Designing a minibinder against POP5

The target is POP5, a protein subunit of ribonucleases P and MRP, from Chlorophyta: MVRFKNRYLLLEVVWKDGKSDSTVGEDQLLSAFRESLGLNFGDVGRGVAAQSLQVKYFNPLTNLCIIRCSRDSYRQVWCAITLISEIRKRTVMLRMIHLGGSVRTCQTSALKYNLSVIKDFEPYLGEQYTQEVAAIKRRIQALDL

The starting design is a helical minibinder of 63 residues: NIIDEVEEFLEKKEKEEELSKEYKENIKILKKILKFYRKLEGLYVFDDRIYKQLIFMIKILLF

Here is the predicted structure of the unmutated complex.
Amino acid sequence: MVRFKNRYLLLEVVWKDGKSDSTVGEDQLLSAFRESLGLNFGDVGRGVAAQSLQVKYFNPLTNLCIIRCSRDSYRQVWCAITLISEIRKRTVMLRMIHLGGSVRTCQTSALKYNLSVIKDFEPYLGEQYTQEVAAIKRRIQALDL
Amino acid sequence: NIIDEVEEFLEKKEKEEELSKEYKENIKILKKILKFYRKLEGLYVFDDRIYKQLIFMIKILLF
Repeated sequence: MVRFKNRYLLLEVVWKDGKSDSTVGEDQLLSAFRESLGLNFGDVGRGVAAQSLQVKYFNPLTNLCIIRCSRDSYRQVWCAITLISEIRKRTVMLRMIHLGGSVRTCQTSALKYNLSVIKDFEPYLGEQYTQEVAAIKRRIQALDL
Repeated sequence: NIIDEVEEFLEKKEKEEELSKEYKENIKILKKILKFYRKLEGLYVFDDRIYKQLIFMIKILLF
């Protein structure tokens, strides 16, 4: 009996200019990830690694992304994603914040990361801080598996 | 500088005897990423994240 296992990667998308780009979504990220896999790993990247790759979550306001890939290819996926230098002609850096076997641990890690980042803005957000924290929690917890 | 320290560390590890095939491949991946990060160094918004990512990658891939 074959058991199929996946890995979930929590990624941060960091734009050099700091500006959000509403035209970049899950489809554009997936396309960029698959392209980099092909460029850096050839037919293996285009085949097994790219076919198992799914973007499960992306919030363009927080720039957090959760992807699912196979246990056997996560190192290639991680490497290929790290080597991306631009999306839609904008300079970008992607990094992995958390590697896990389930969406739940990625959700927990995403929440902790978002809360640590938004805490630096609490003096500037004022009353909106509580609302933004609640919105972050709600969006992360709504991820579908 | 952290990138120089990581490069020296990887070169030392690569010269160790009785390394598994997987460990050698992980060193190759890290060296490729390190070379890429040297090109990004100096873009202020990225520098702290580069260092955190290198440390995290070493922990996951080599330990």

The site spans a helix and the neighboring strands of POP5. The helix presents R75, W78, C79, T82 and L83, while the strands supply hydrophobic V14, M93 and M96 alongside charged E12 and R95. The binder covers this surface with its second and third helices. All structures and outcomes here are computed predictions, plausible but never checked by experiment.

Each variant is built on the best design so far, called the working design, and compared with it. Mutations always refer to the binder.

What does Q53->N/F56->M do to the third helix? The variant ranks about the same, so the starting design stays. Asparagine, like glutamine, lies against the target's R95 and hydrogen bonds to the backbone of M96. Methionine meets the same target residues as phenylalanine, W78, M96 and I97, which suggests that position 56 can manage without an aromatic ring.

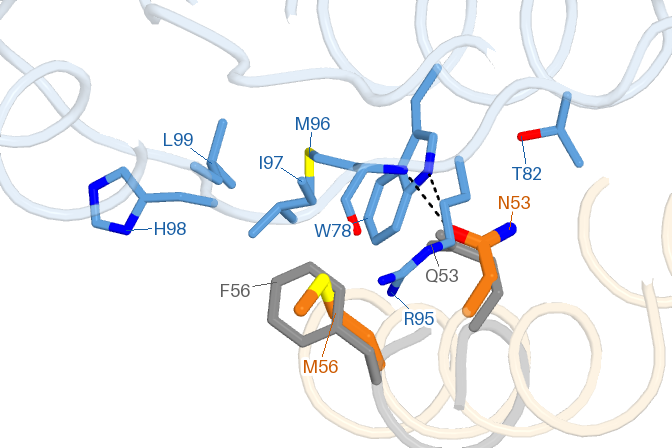
Q53->N/F56->M near the target's W78, R95 and M96, with old side chains in gray, new ones in orange and target residues in blue. The close-ups each come from a single predicted structure, whose polar contacts are dashed; the discussion ignores those that don't recur across predictions.

How does E22->Q/F36->M/Y37->E/R49->W fare? It ranks far worse, and the binder can no longer be placed reliably. In the working design, E22 and R49 form salt bridges with the target's R75 and E12, while the rings at 36 and 37 cover the target's L83, S85, T82 and M93. Removing both charge pairs and putting an acid beside a methionine could each be costly, but their effects cannot be separated.

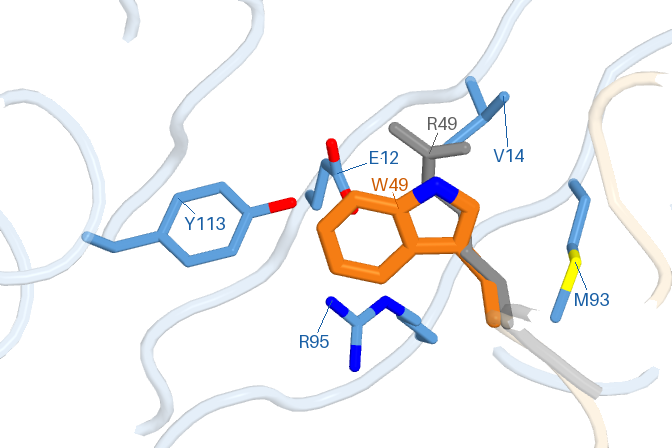
R49->W, overlaid on the earlier design's pose, near the target's E12, V14, M93 and R95.

What about K32->H/F36->Y/K52->Q/F56->R? Predicted affinity falls sharply, leaving no dependable structure to inspect. The binder's original K32 and F36 rest on the target's L83, and position 52 only grazes the target's R95. One possible problem is the arginine at 56, which brings a charge to the hydrophobic patch around the target's W78, M96 and I97.

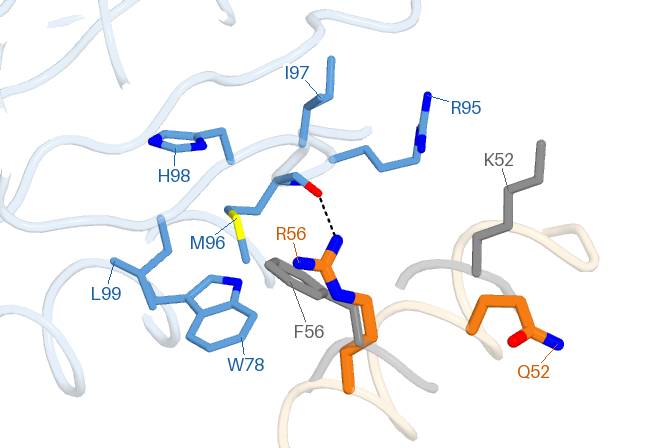
F56->R/K52->Q beside the target's W78, R95, M96 and I97.

Does N26->W/F46->I/M57->F improve the fit? It ranks worse, and its position on the target is uncertain. The binder's N26 has little contact to lose, but F46 reaches across the target's V14, K16, T91, V92 and M93, an area isoleucine may not cover. A rigid ring at 57 might also fit less easily than methionine against the target's W78 and T82.

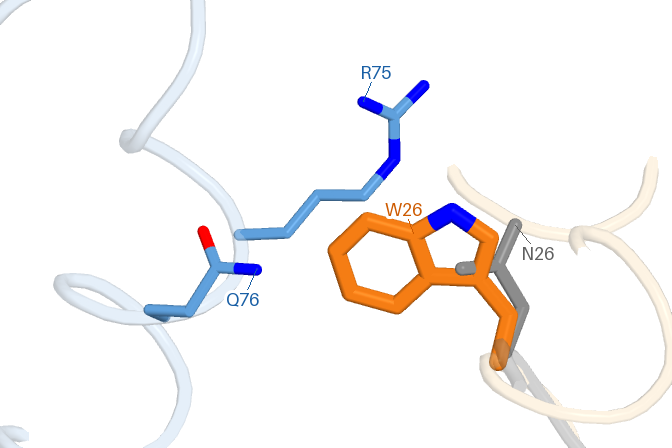
N26->W, overlaid on the earlier design's pose, near the target's R75 and Q76.

What happens with F46->M/M57->N? This variant is predicted to bind far worse, with no trustworthy bound arrangement. It takes the broad ring off the target's strands and puts a short polar amide where methionine lay against the target's W78 and T82. Lost hydrophobic contact in either place, or both, is a reasonable explanation.

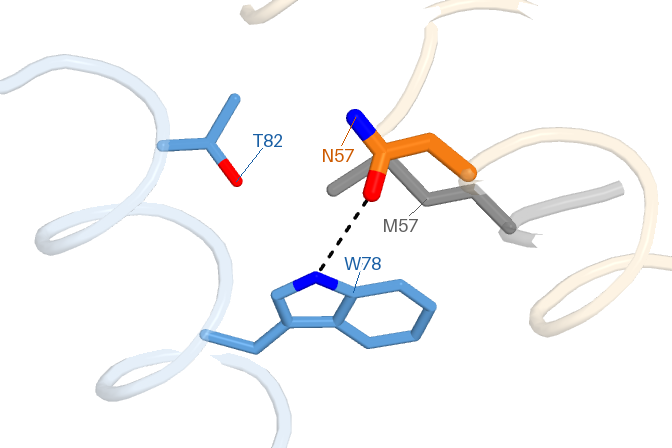
M57->N next to the target's W78 and T82.

How does the binder respond to I33->A/Y37->A/V45->L? It ranks far worse, and the prediction fails to settle on a complex. The binder's I33 and Y37 together cover the target's C79, T82 and M93, and two alanines would probably leave much of that surface bare. The mutation at 45, beside the target's K16, may also contribute.

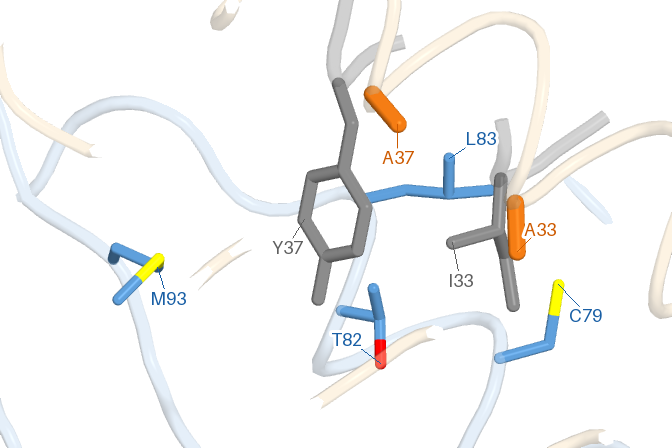
I33->A/Y37->A facing the target's C79, T82, L83 and M93.

What does Q53->N do alone? Predicted affinity is essentially unchanged, and the starting design remains the working design. The shorter amide still touches the target's R95 but here loses the hydrogen bond to the backbone of M96. Elsewhere, the binder's K32 gains a hydrogen bond to the backbone of the target's N40, which may offset the loss.

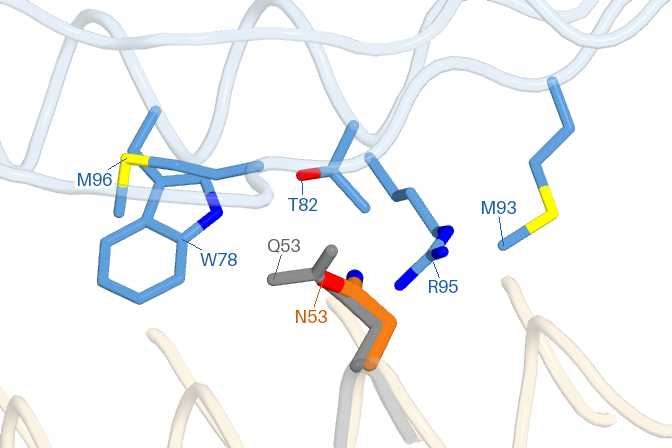
Q53->N among the target's W78, T82, R95 and M96.

And I33->V, in the second helix? It ranks better and becomes the working design. Valine keeps the branched, hydrophobic character of isoleucine with one carbon fewer, holding on to the target's T82 while giving up C79. The contacts alone do not explain the gain, although a smaller side chain may let the helices sit together more comfortably.

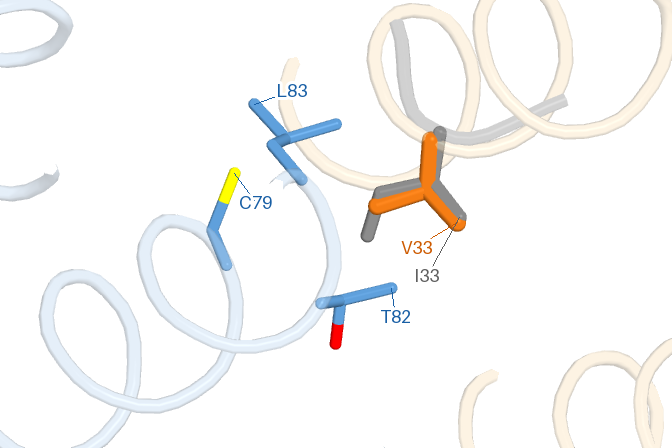
I33->V opposite the target's C79, T82 and L83.

What comes of L61->F, near the end of the third helix? Predicted affinity falls, so the variant is set aside. Both side chains lie against the target's R75 and W78, but contacts shift elsewhere. The binder's N26 loses a hydrogen bond to the target's R75, position 29 trades R75 for the target's F41 and Q76, and position 33 moves from the target's T82 to C79. The larger ring seems to alter how the second helix sits.

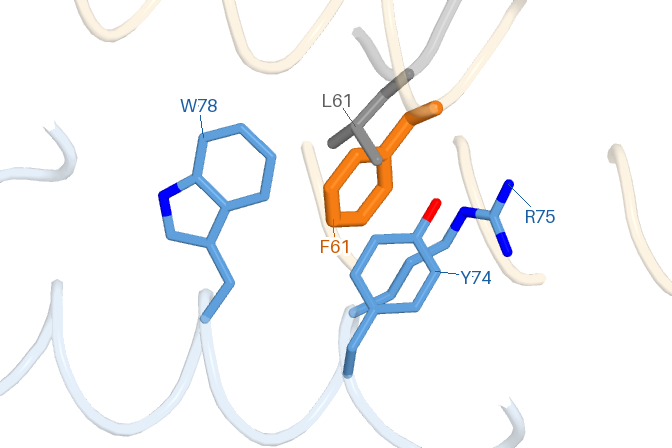
L61->F beside the target's Y74, R75 and W78.

Where does E25->K/Y37->L/F46->Y land? It ranks far worse, and no reliable placement emerges. The binder's E25 has no stable contact with the target, so suspicion falls on the other two mutations. Leucine at 37 removes a ring from the target's T82 and M93, while tyrosine at 46 adds a hydroxyl that may be hard to accommodate against the strands.

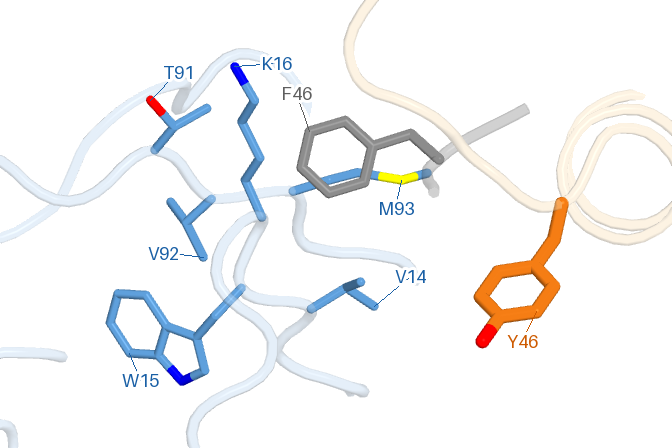
F46->Y, overlaid on the earlier design's pose, near the target's V14, K16, T91, V92 and M93.

What is the effect of Q53->N/F56->L/L61->F? Predicted affinity rises sharply, and all three mutations enter the working design. The binder's N53 keeps the hydrogen bond to the backbone of the target's M96 and adds others to W78 and T82. Leucine at 56 stays on the target's W78 and M96 but lets go of I97, and the ring at 61 lies against the target's R75 and W78.

On its own, Q53->N makes little difference to the starting design, and L61->F ranks worse once V33 is present. The smaller residues may together make room for the ring and bring asparagine within reach of its partners. F56->L is not tested alone, so no single mutation can take the credit.

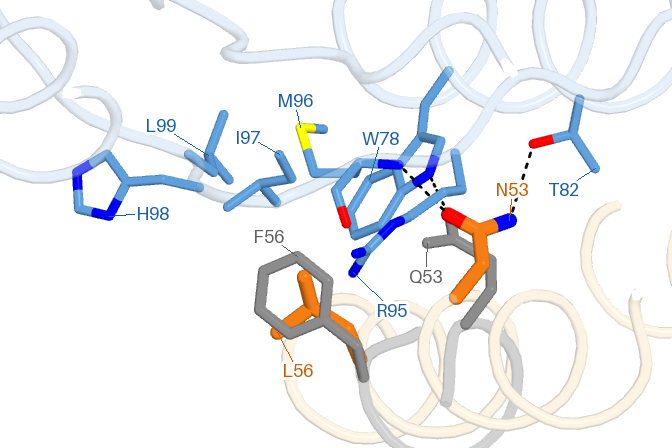
Q53->N/F56->L near the target's W78, T82, R95, M96 and I97.

How does N53->L compare? It is predicted to bind far worse, with no credible model of the complex. Leucine is close to asparagine in size, but its side chain cannot hydrogen bond to the target's W78, T82 or M96 backbone. Because this is a single mutation, it is good evidence that this spot favors a polar group despite its hydrophobic surroundings.

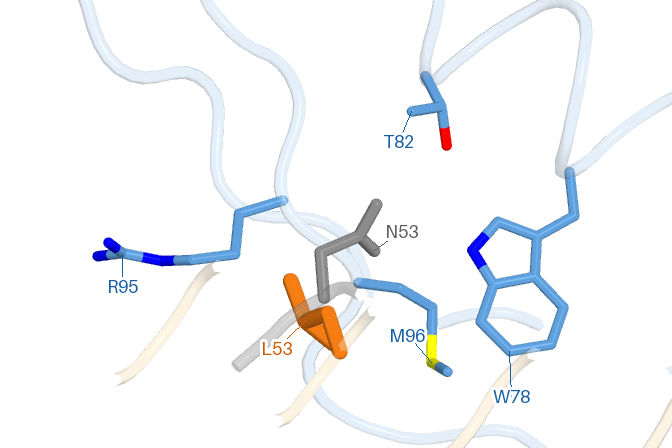
N53->L among the target's W78, T82, R95 and M96.

What follows from I29->L/I60->T? The variant ranks better, and both mutations are carried forward. Position 29 leaves the target's C79 for F41 and R75, while threonine at 60 stays against the target's Y74 and W78 but no longer reaches L99. Leucine's different branching may suit the surface, or a small polar residue may suit the edge of the site. Either could account for the gain.

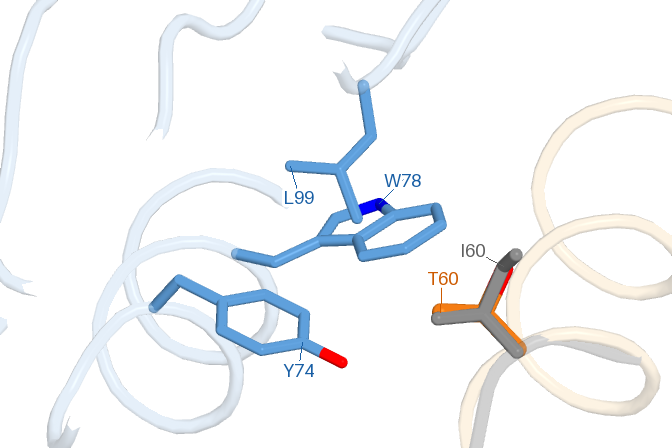
I60->T beside the target's Y74, W78 and L99.

Does N26->I/L56->F/M57->R/F61->M change the picture? Predicted affinity falls steeply, and the binding geometry becomes uncertain. Position 26 only brushes the target's R75, but the other three original side chains all touch the target's W78. Changing them together probably disrupts the fit around that ring, and arginine would add a charge where methionine meets the target's W78 and C79.

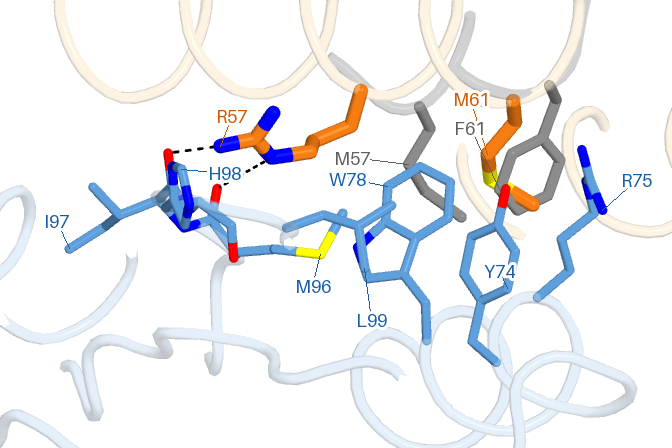
M57->R/F61->M near the target's Y74, R75, W78 and M96.

What does F61->I do? It ranks worse, so phenylalanine stays. Isoleucine still touches the target's R75 but loses W78, and the binder's K32 shifts from the target's L83 toward C79 and the backbone of N40. In this working design, the longer reach of the ring appears useful.

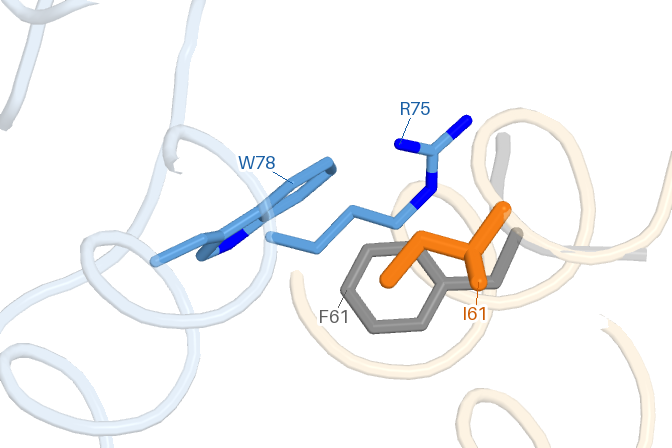
F61->I next to the target's R75 and W78.

How about I50->M/F61->Y? Predicted affinity holds about level, and neither mutation is kept. Methionine at 50 meets the target's M93 just as isoleucine does. Tyrosine preserves the ring contacts with the target's R75 and W78 and adds hydrogen bonds to the backbone of R75 and C79. Such bonds need not bring a net gain, since polar groups must give up water to form them.

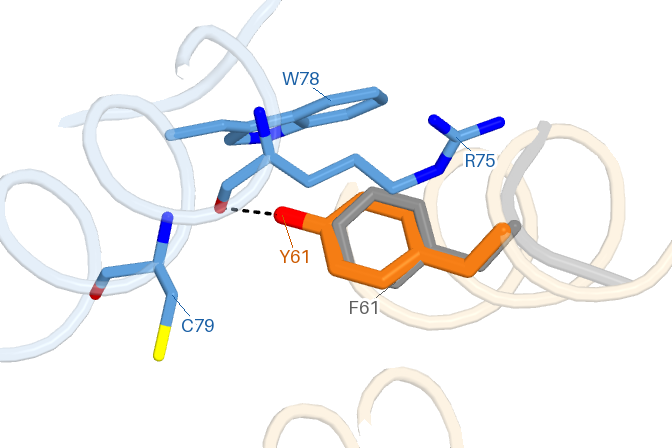
F61->Y beside the target's R75, W78 and C79.

What is the result of L40->F/L43->I/D47->K/Y51->E? The variant is predicted to bind better and becomes the working design. None of the four original residues has a consistent contact with the target. Now phenylalanine at 40 rests on the target's S85 and M93, and isoleucine at 43, in the binder's loop, reaches the target's K16. Positions 47 and 51 still lack a steady partner. A wider interface is a plausible cause, though the charge changes and shifts in neighboring contacts may matter too.

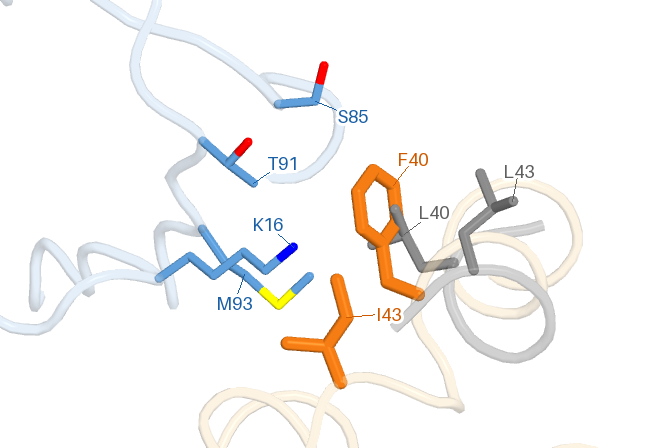
L40->F/L43->I near the target's K16, S85, T91 and M93.

That variant is the best overall. It ranks far better than the start, and its interface is predicted with confidence. It carries I29->L/I33->V/L40->F/L43->I/D47->K/Y51->E/Q53->N/F56->L/I60->T/L61->F.

Its sequence is: NIIDEVEEFLEKKEKEEELSKEYKENIKLLKKVLKFYRKFEGIYVFKDRIEKNLILMIKTFLF

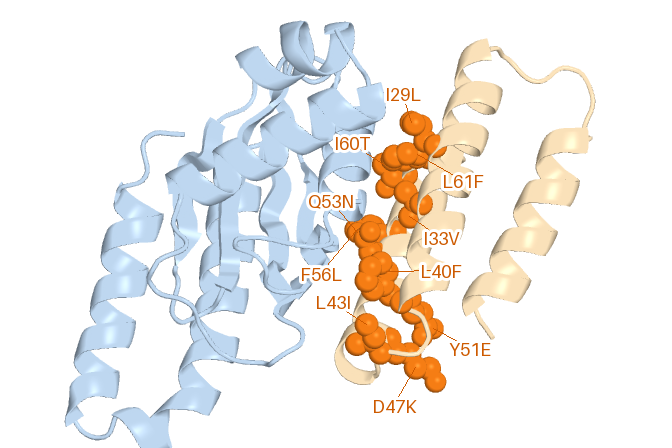
The whole final complex, with the target in pale blue, the binder in pale orange and side chains that differ from the start as orange spheres.

The predictions favor a broad hydrophobic face with a polar center. That center is the binder's N53, whose short amide hydrogen bonds to the target's W78, T82 and M96 backbone. Nearby, the binder's L56, M57, T60 and F61 gather around the target's W78. An aromatic ring suits position 61 when N53 and L56 accompany it, so these positions are best chosen together.

Over the target's strands, the favored designs keep the binder's Y37 and F46 rings and a hydrophobic residue at 50, with F40 and I43 extending the footprint. Along the binder's second helix, they favor a small valine at 33, with L29 and F36 on either side. The binder's E22 and R49 supply salt bridges to the target's R75 and E12, although neither is tested alone.

The clearest thing to avoid is trading the amide at 53 for a hydrophobic side chain. Variants that put arginine at 56 or 57, make 57 polar, or replace Y37 or F46 also rank worse, though always in company with other mutations. What the predictions reward is a close hydrophobic fit around the target's W78 and M93, with the hydrogen bonds between those two patches satisfied.